The target is an LTXXQ motif family protein from Mucilaginibacter. Its binding site is mostly helical, with patches of methionine, leucine and other nonpolar side chains bordered by lysines and arginines.

Target sequence: MKTNSKLLVILFIAAISLSTVSRTNAQPGTKNMKDSTPEERAQFQTNMMKSKLKLDSGQVSKIREINLKYAKKIQPIITGSDGRFSKMKQAMALQKQKDSELQNVFSKDQYQQYQAFEQEMKNKLTEKLKQN

The starting design is a 65-residue minibinder with two helices: ELEGLTEEEREFLDRAIRMAVMLMRELYGYGLPSMSEEEKEEIEDMFVEILMIVFEEMREEMAKQ

This is the structural model for those sequences.
């Protein structure tokens, strides 16, 4: 097993673990993401896409269905008994499939904005890493 | 600190950052319209901290080789 692949699995597990730890050590009343249902996560993602990409009501309905479908599909991968590398590969494959379905709903301009938003997030993290 | 990375280190970091962005969106709802800039920054700083830990472990592993 390559060291780099092991470390990516650790990132995946750490992010999941921190969402659960946030609940146990978080301020009163704070809801962590592990306790959220696929429906709640899909609604969060749909609201973000609606705002950032200015989706119309027909697009919002379709995007909600896509986000819900994939939120449901990733849940058993995270909670299942497969090995950590298998889980990581499955999660990445699901994200690729989800992006393809989103592309079919977005206009060309909306999809370009979606990709630019992803790049902006990556750039933001990269800059913070350089400062540290 | 991140300057002078080897190509292998840069490729690992790129993959790690892509994974972090996916996790921020899927697990933490990063970017929701109601999310304050303070909440966004908390999530960002959390993932930066995780990324630094993972990167340091990569460098330690390579130093043992």
């Amino acid at each position: 097993m390559k060291t780099n692949s092991k470390l990516l699995v650790i990132l995946f597990i750490a992010a999941i673990s921190l969402s659960t730890v946030s609940r146990t050590n978080a301020q009163p009343g704070t809801k962590n993401m592990k306790d959220s249902t696929p429906e709640e996560r899909a609604q969060f993602q749909t609201n973000m896409m609606k705002s950032k990409l200015k989706l119309d009501s027909g697009q919002v309905s379709k995007i909600r269905e896509i986000n819900l479908k994939y939120a449901k599909k990733i849940q058993p991968i995270i909670t299942g008994s497969d090995g950590r590398f298998s889980k990581m590969k499955q999660a990445m494959a699901l994200q690729k499939q989800k992006d393809s379905e989103l592309q079919n709903v977005f206009s060309k301009d909306q999809y370009q904005q979606y990709q630019a938003f992803e790049q902006e997030m990556k750039n933001k993290l990269t800059e913070k890493l350089k400062q540290n | 600190e991140l300057e002078g990375l080897t190509e292998e280190e840069r490729e690992f970091l790129d993959r790690a950052i892509r994974m972090a962005v996916m996790l921020m969106r899927e697990l933490y709802g990063y970017g929701l319209p109601s999310m304050s800039e303070e909440e966004k920054e908390e999530i960002e700083d959390m993932f930066v901290e995780i990324l630094m830990i993972v990167f340091e472990e990569m460098r330690e592993e390579m130093a043992k080789q």

Every structure and outcome discussed here is computed, and none is measured. In the starting model, the binder lies against two main regions of the target, a greasy N-terminal stretch around L7 to A15 and a helix spanning E118 to K130. All changes are made in the binder, each time on the running best.

What happens when R25V puts a short, nonpolar side chain in helix 1? The design scores about level with the start, which remains the running best. The arginine's salt bridge to target E118 gives way to valine packing against target M121, so the bridge appears replaceable.

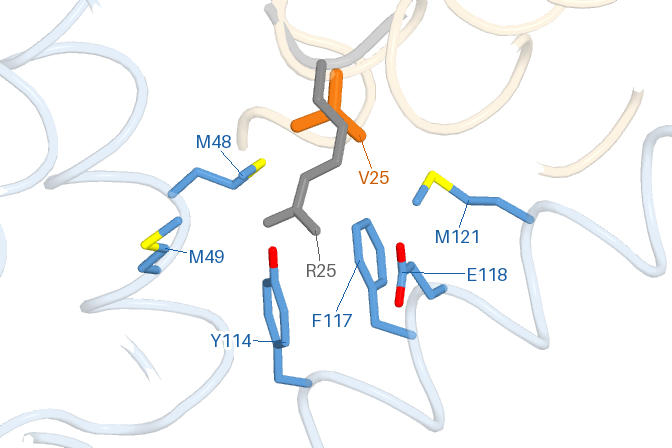
R25V near target E118 and M121, with the old side chain gray, the new one orange and target residues blue. The close-ups each come from a single predicted structure, whose polar contacts are dashed; the text goes by what most predictions agree on, which may be fewer bonds.

How does A16L/A20Y/P33V/E41Q fare, spread over both helices and their connecting loop? It scores far below the start and is dropped. Both alanines originally graze target L11, while binder E41 pairs with target K128. Crowding and a lost charge pair are plausible causes, but the variant cannot be placed reliably on the target.

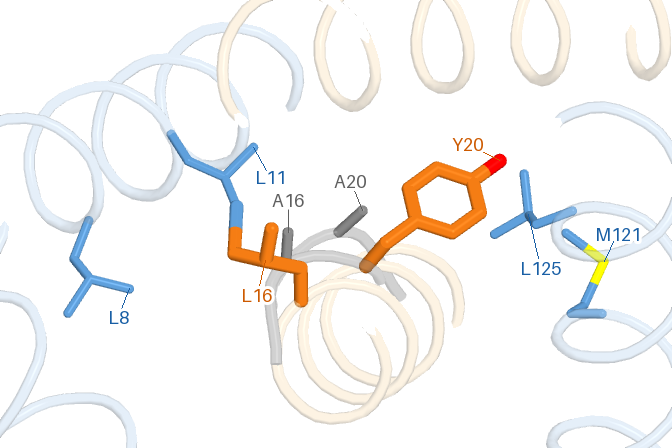
A20Y and A16L with target L8, L11, M121 and L125.

What about I53L/M58F, two nonpolar swaps in helix 2? The calculation favors the pair, and it becomes the running best. Phenylalanine keeps the methionine's contact with target L7 and also reaches target N4, whereas position 53 has no lasting contact before or after. The broader ring may help, though neither change is tested alone.

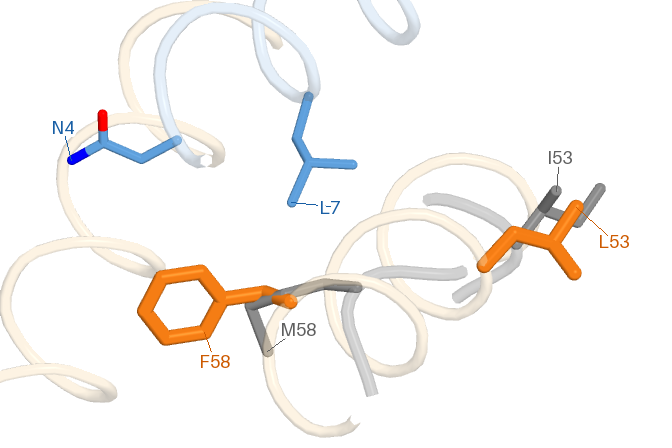
M58F and I53L with target N4 and L7.

Suppose E26Q/E42F removes an acid from each helix: what follows? Predicted binding is much weaker, and both glutamates stay. Binder E26 has a salt bridge to target K98 and a hydrogen bond to target Q45, while glutamine makes only a hydrogen bond to target Q95. At position 42, a bridge to target R23 goes unreplaced. Either lost charge pair could contribute.

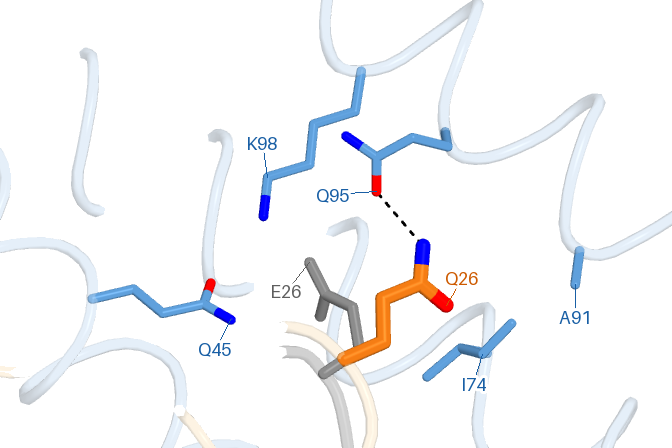
E26Q among target Q45, Q95 and K98.

What does trimming a helix 1 side chain with M19A do? This design scores far above the running best and takes its place. Methionine touches target L8, L11 and F12 as well as M88 and M92; alanine sits against target A91 and M92. The binder shifts, and its own F12 leaves the target's N-terminal stretch for target F85 and M92. A lone methyl group probably lets helix 1 settle against this patch in a way methionine obstructs.

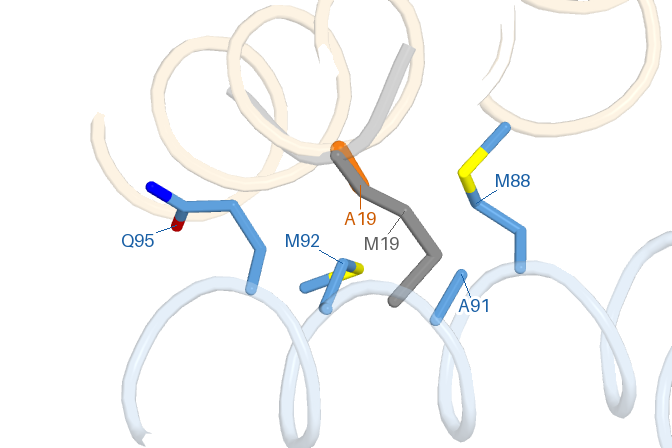
M19A with target M88, A91, M92 and Q95, the old binder laid onto the new pose.

Where does F12I/M24E, both in helix 1, land? It falls far below the running best and is set aside. Beforehand, binder F12 rests on target F85 and M92, and binder M24 on target L125. The variant has no dependable pose, so we can only suspect a cost from losing the ring or putting a charge beside leucine.

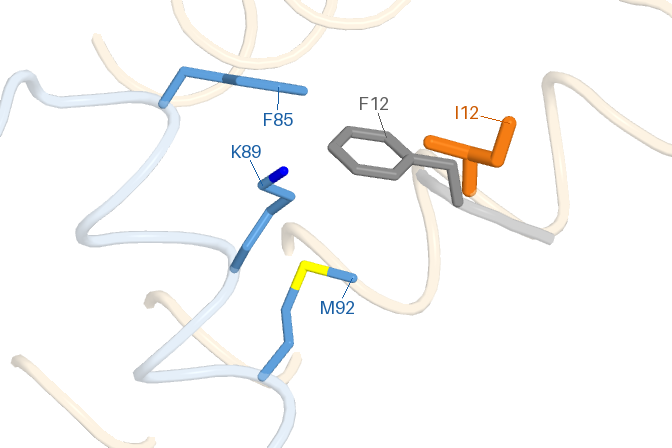
F12I with target F85, K89 and M92, the variant laid onto the earlier design's pose.

And if that aromatic ring grows, with F12W? Predicted binding is essentially unchanged, and phenylalanine is retained. Tryptophan covers the same target residues, F85 and M92, although a backbone hydrogen bond between binder L27 and target K34 disappears. The patch seems to accept either aromatic.

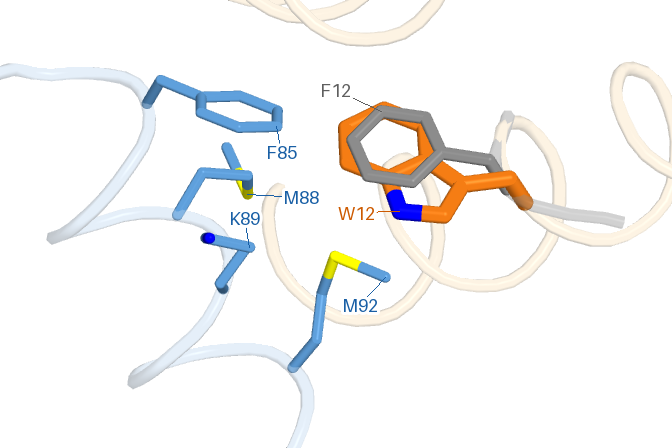
F12W beside target F85, M88 and M92.

How does the calculation treat I17H/V21F/M24Y/E49Q, mostly in helix 1? It strongly disfavors the set, which is discarded. Position 17 loses target L129, position 21 trades target K122 for E118, and position 24 moves from target L125 to M121. In helix 2, position 49 gives up a hydrogen bond to target S5. The binder shifts and loses its bridge to target K98, perhaps because the three rings fit poorly where nonaromatic side chains sat.

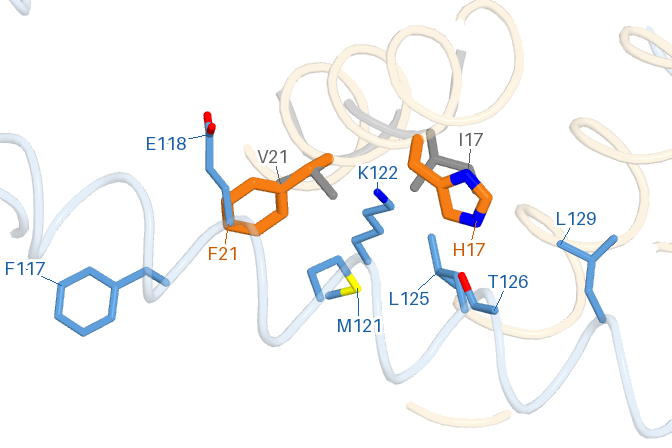
I17H and V21F with target E118, M121, K122, L125 and L129.

What comes of R15L/V54D, which removes a charge from helix 1 and adds one to helix 2? The design is predicted to bind far more weakly and is not kept. Leucine preserves the contact with target M92 and adds M88. Valine, however, nestles against target R84, F85 and M88, whereas aspartate finds no stable partner in the shifted complex. A carboxylate is costly to bury, which may explain part of the loss.

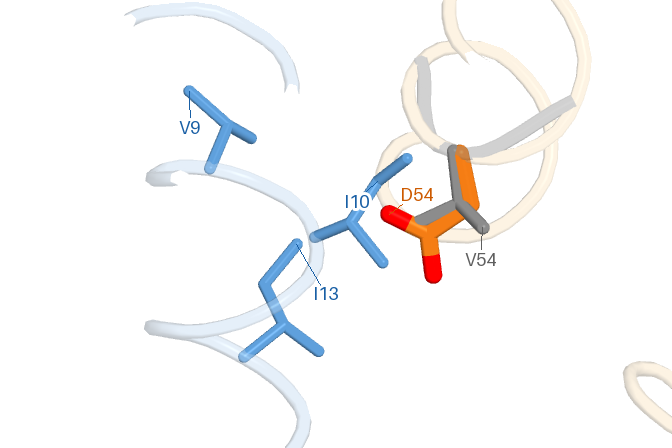
V54D with target V9, I10 and I13, the old binder laid onto the new pose.

What if V48A/E57A shortens two side chains in helix 2? The result scores far below the running best, which stands. Valine fits against target L125, K128 and L129, and glutamate lies on target F85 while pairing with R84. The alanines only skim these patches and the binder moves, suggesting that they are too short to hold it in place.

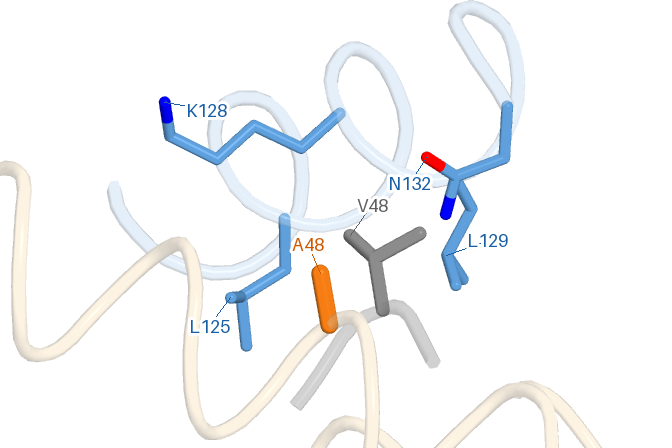
V48A facing target L125, K128, L129 and N132.

How does M24N behave on its own in helix 1? It is disfavored, so methionine stays. The side chain exchanges target L125 for M121, and neighboring binder R25 gains a hydrogen bond to target Q45 but approaches the like charge of target K98. Together with the glutamate and tyrosine variants, this suggests that position 24 suits a flexible, nonpolar side chain.

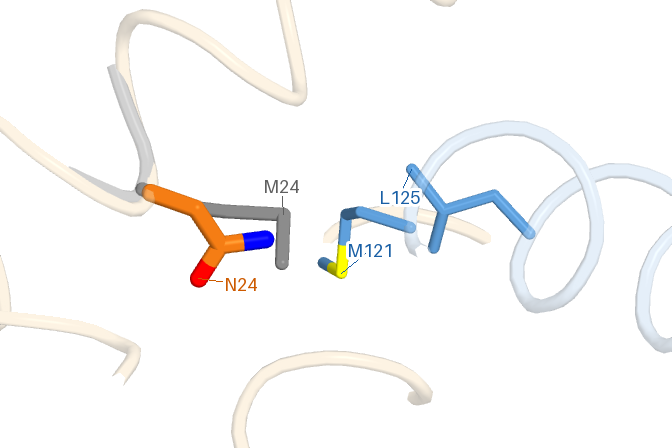
M24N beside target M121 and L125.

What should we expect from V21L/M22V/Y30W/E44Q, across both helices and the loop? It scores far below the running best and goes no further. Before the changes, binder V21 and Y30 touch target M121, binder M22 reaches target I74, A91, L94 and Q95, and binder E44 pairs with target K128. No trustworthy pose emerges afterward, so contacts cannot identify the cause.

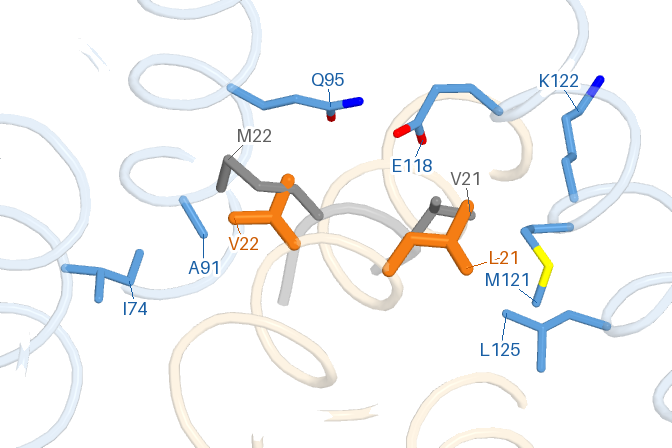
V21L and M22V with target I74, A91, Q95, M121 and K122.

And R25Q/L32D/E44Y/I50E, again spanning both helices and the loop? This design is predicted to bind more tightly and becomes the running best. Glutamine hydrogen-bonds to target E118 in place of the salt bridge, and aspartate rests against target G29 and F44, which leucine only brushed. Tyrosine gives up a bridge to target K128 but extends its packing to target M121. Position 50 leaves target F12 to form a bridge with target R84. Broader packing and the new charge pair may both help, but their shares cannot be separated.

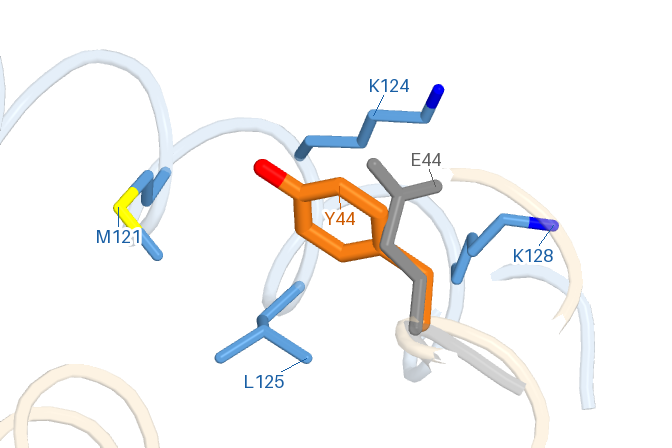
E44Y with target M121, K124, L125 and K128.

What is the effect of A20E/Y28V in helix 1 together with E41K/E61V in helix 2? The design scores below the running best and is left behind. Glutamate 20 meets nonpolar target M88, position 28 loses its packing on target K34, and position 61 still touches target F85. Lysine 41 replaces bridges to target K124 and K128 with a like charge near K128, one plausible cost among several.

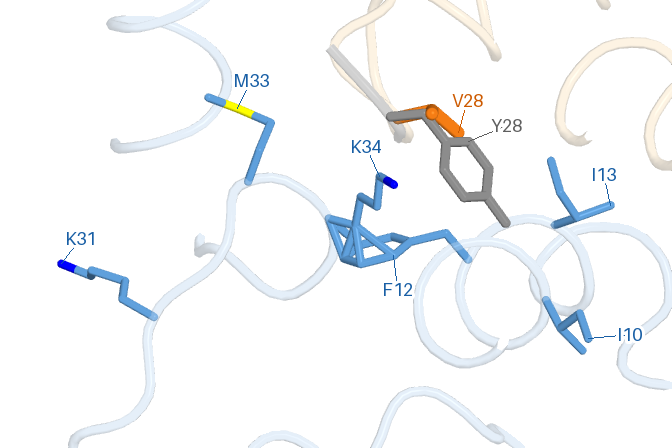
Y28V with target F12, I13, M33 and K34.

Where does E1F/L53V, at the N-terminus and in helix 2, rank? It scores about the same as the running best and is not adopted. Phenylalanine gains contact with target L129, and valine stays against target R84, though binder E57 loses its bridge to that arginine. These differences may be minor or may cancel.

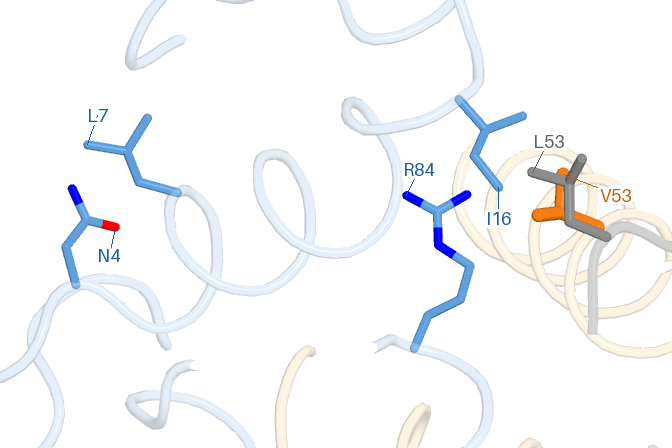
L53V with target N4, L7, I16 and R84.

What happens when L2R/I17K adds positive charges to the opening loop and helix 1? Predicted binding hardly moves, and the running best is unchanged. Position 2 loses most of its packing on target L129 and K130. Lysine 17 loses target K122 and L129, but keeps L125 and hydrogen-bonds to target T126. Its long carbon chain may partly stand in for isoleucine.

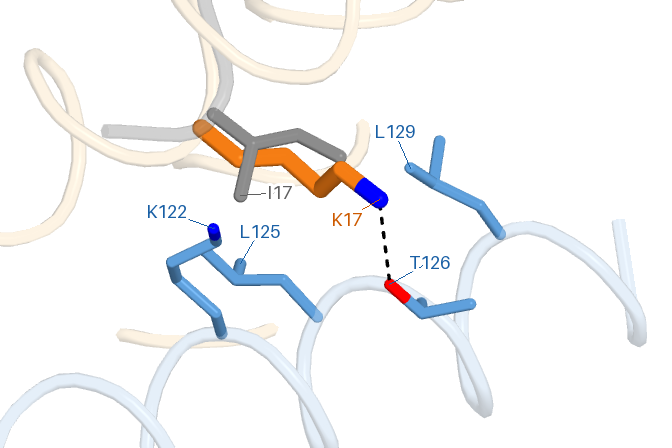
I17K among target K122, L125, T126 and L129.

How does E26L/L51Y, one change in each helix, turn out? The calculation strongly disfavors it, and neither change is kept. Leucine 26 touches target A71 and I74 but cannot replace the glutamate's bridges to target R41 and K98. Tyrosine 51 retains target L129 and loses L125. The result echoes the design containing E26Q and hints that the acid matters, although each includes a second change.

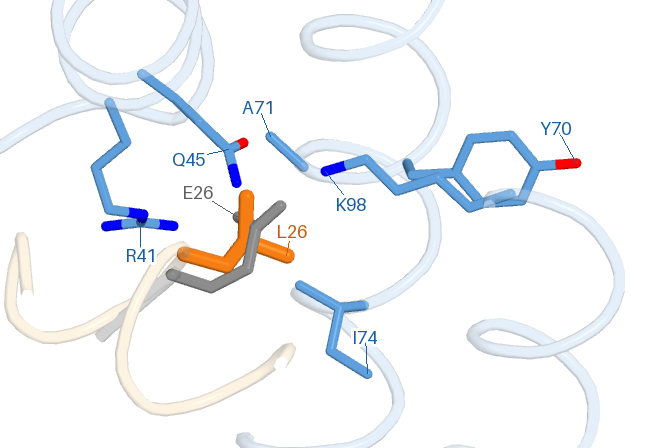
E26L with target R41, A71, I74 and K98.

The best design overall carries M19A/R25Q/L32D/E44Y/I50E/I53L/M58F. It scores far above the start and has a confidently modelled interface.

Its sequence is: ELEGLTEEEREFLDRAIRAAVMLMQELYGYGDPSMSEEEKEEIYDMFVEELMLVFEEFREEMAKQ

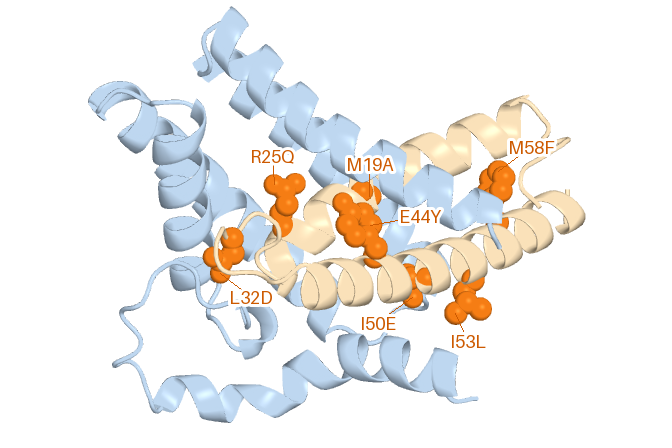
The whole final complex, with the target pale blue, the binder pale orange and side chains that differ from the start as orange spheres.

So what does this target want from a binder? In helix 1, the predictions most clearly favor a small side chain at position 19, against target A91 and M92, and methionine over asparagine at 24, beside target M121 and L125. Either phenylalanine or tryptophan serves at 12, while 25 tolerates losing its charge. Evidence from combined changes also supports keeping binder V21 and M22 for packing, and an acid at 26 facing target R41 and K98.

In helix 2, where changes are only tested in groups, the favored designs keep nonpolar side chains at 48 and 51 against the patch around target L129, and at 54 against target F85 and M88. The best adds tyrosine at 44 and phenylalanine at 58, with acids at 41 and 45 meeting target K128 and at 50 and 57 meeting target R84. The predictions caution against combinations that enlarge binder positions 20 or 21, shrink 48 and 57, put a charge at 54, or remove the acids at 26 or 41.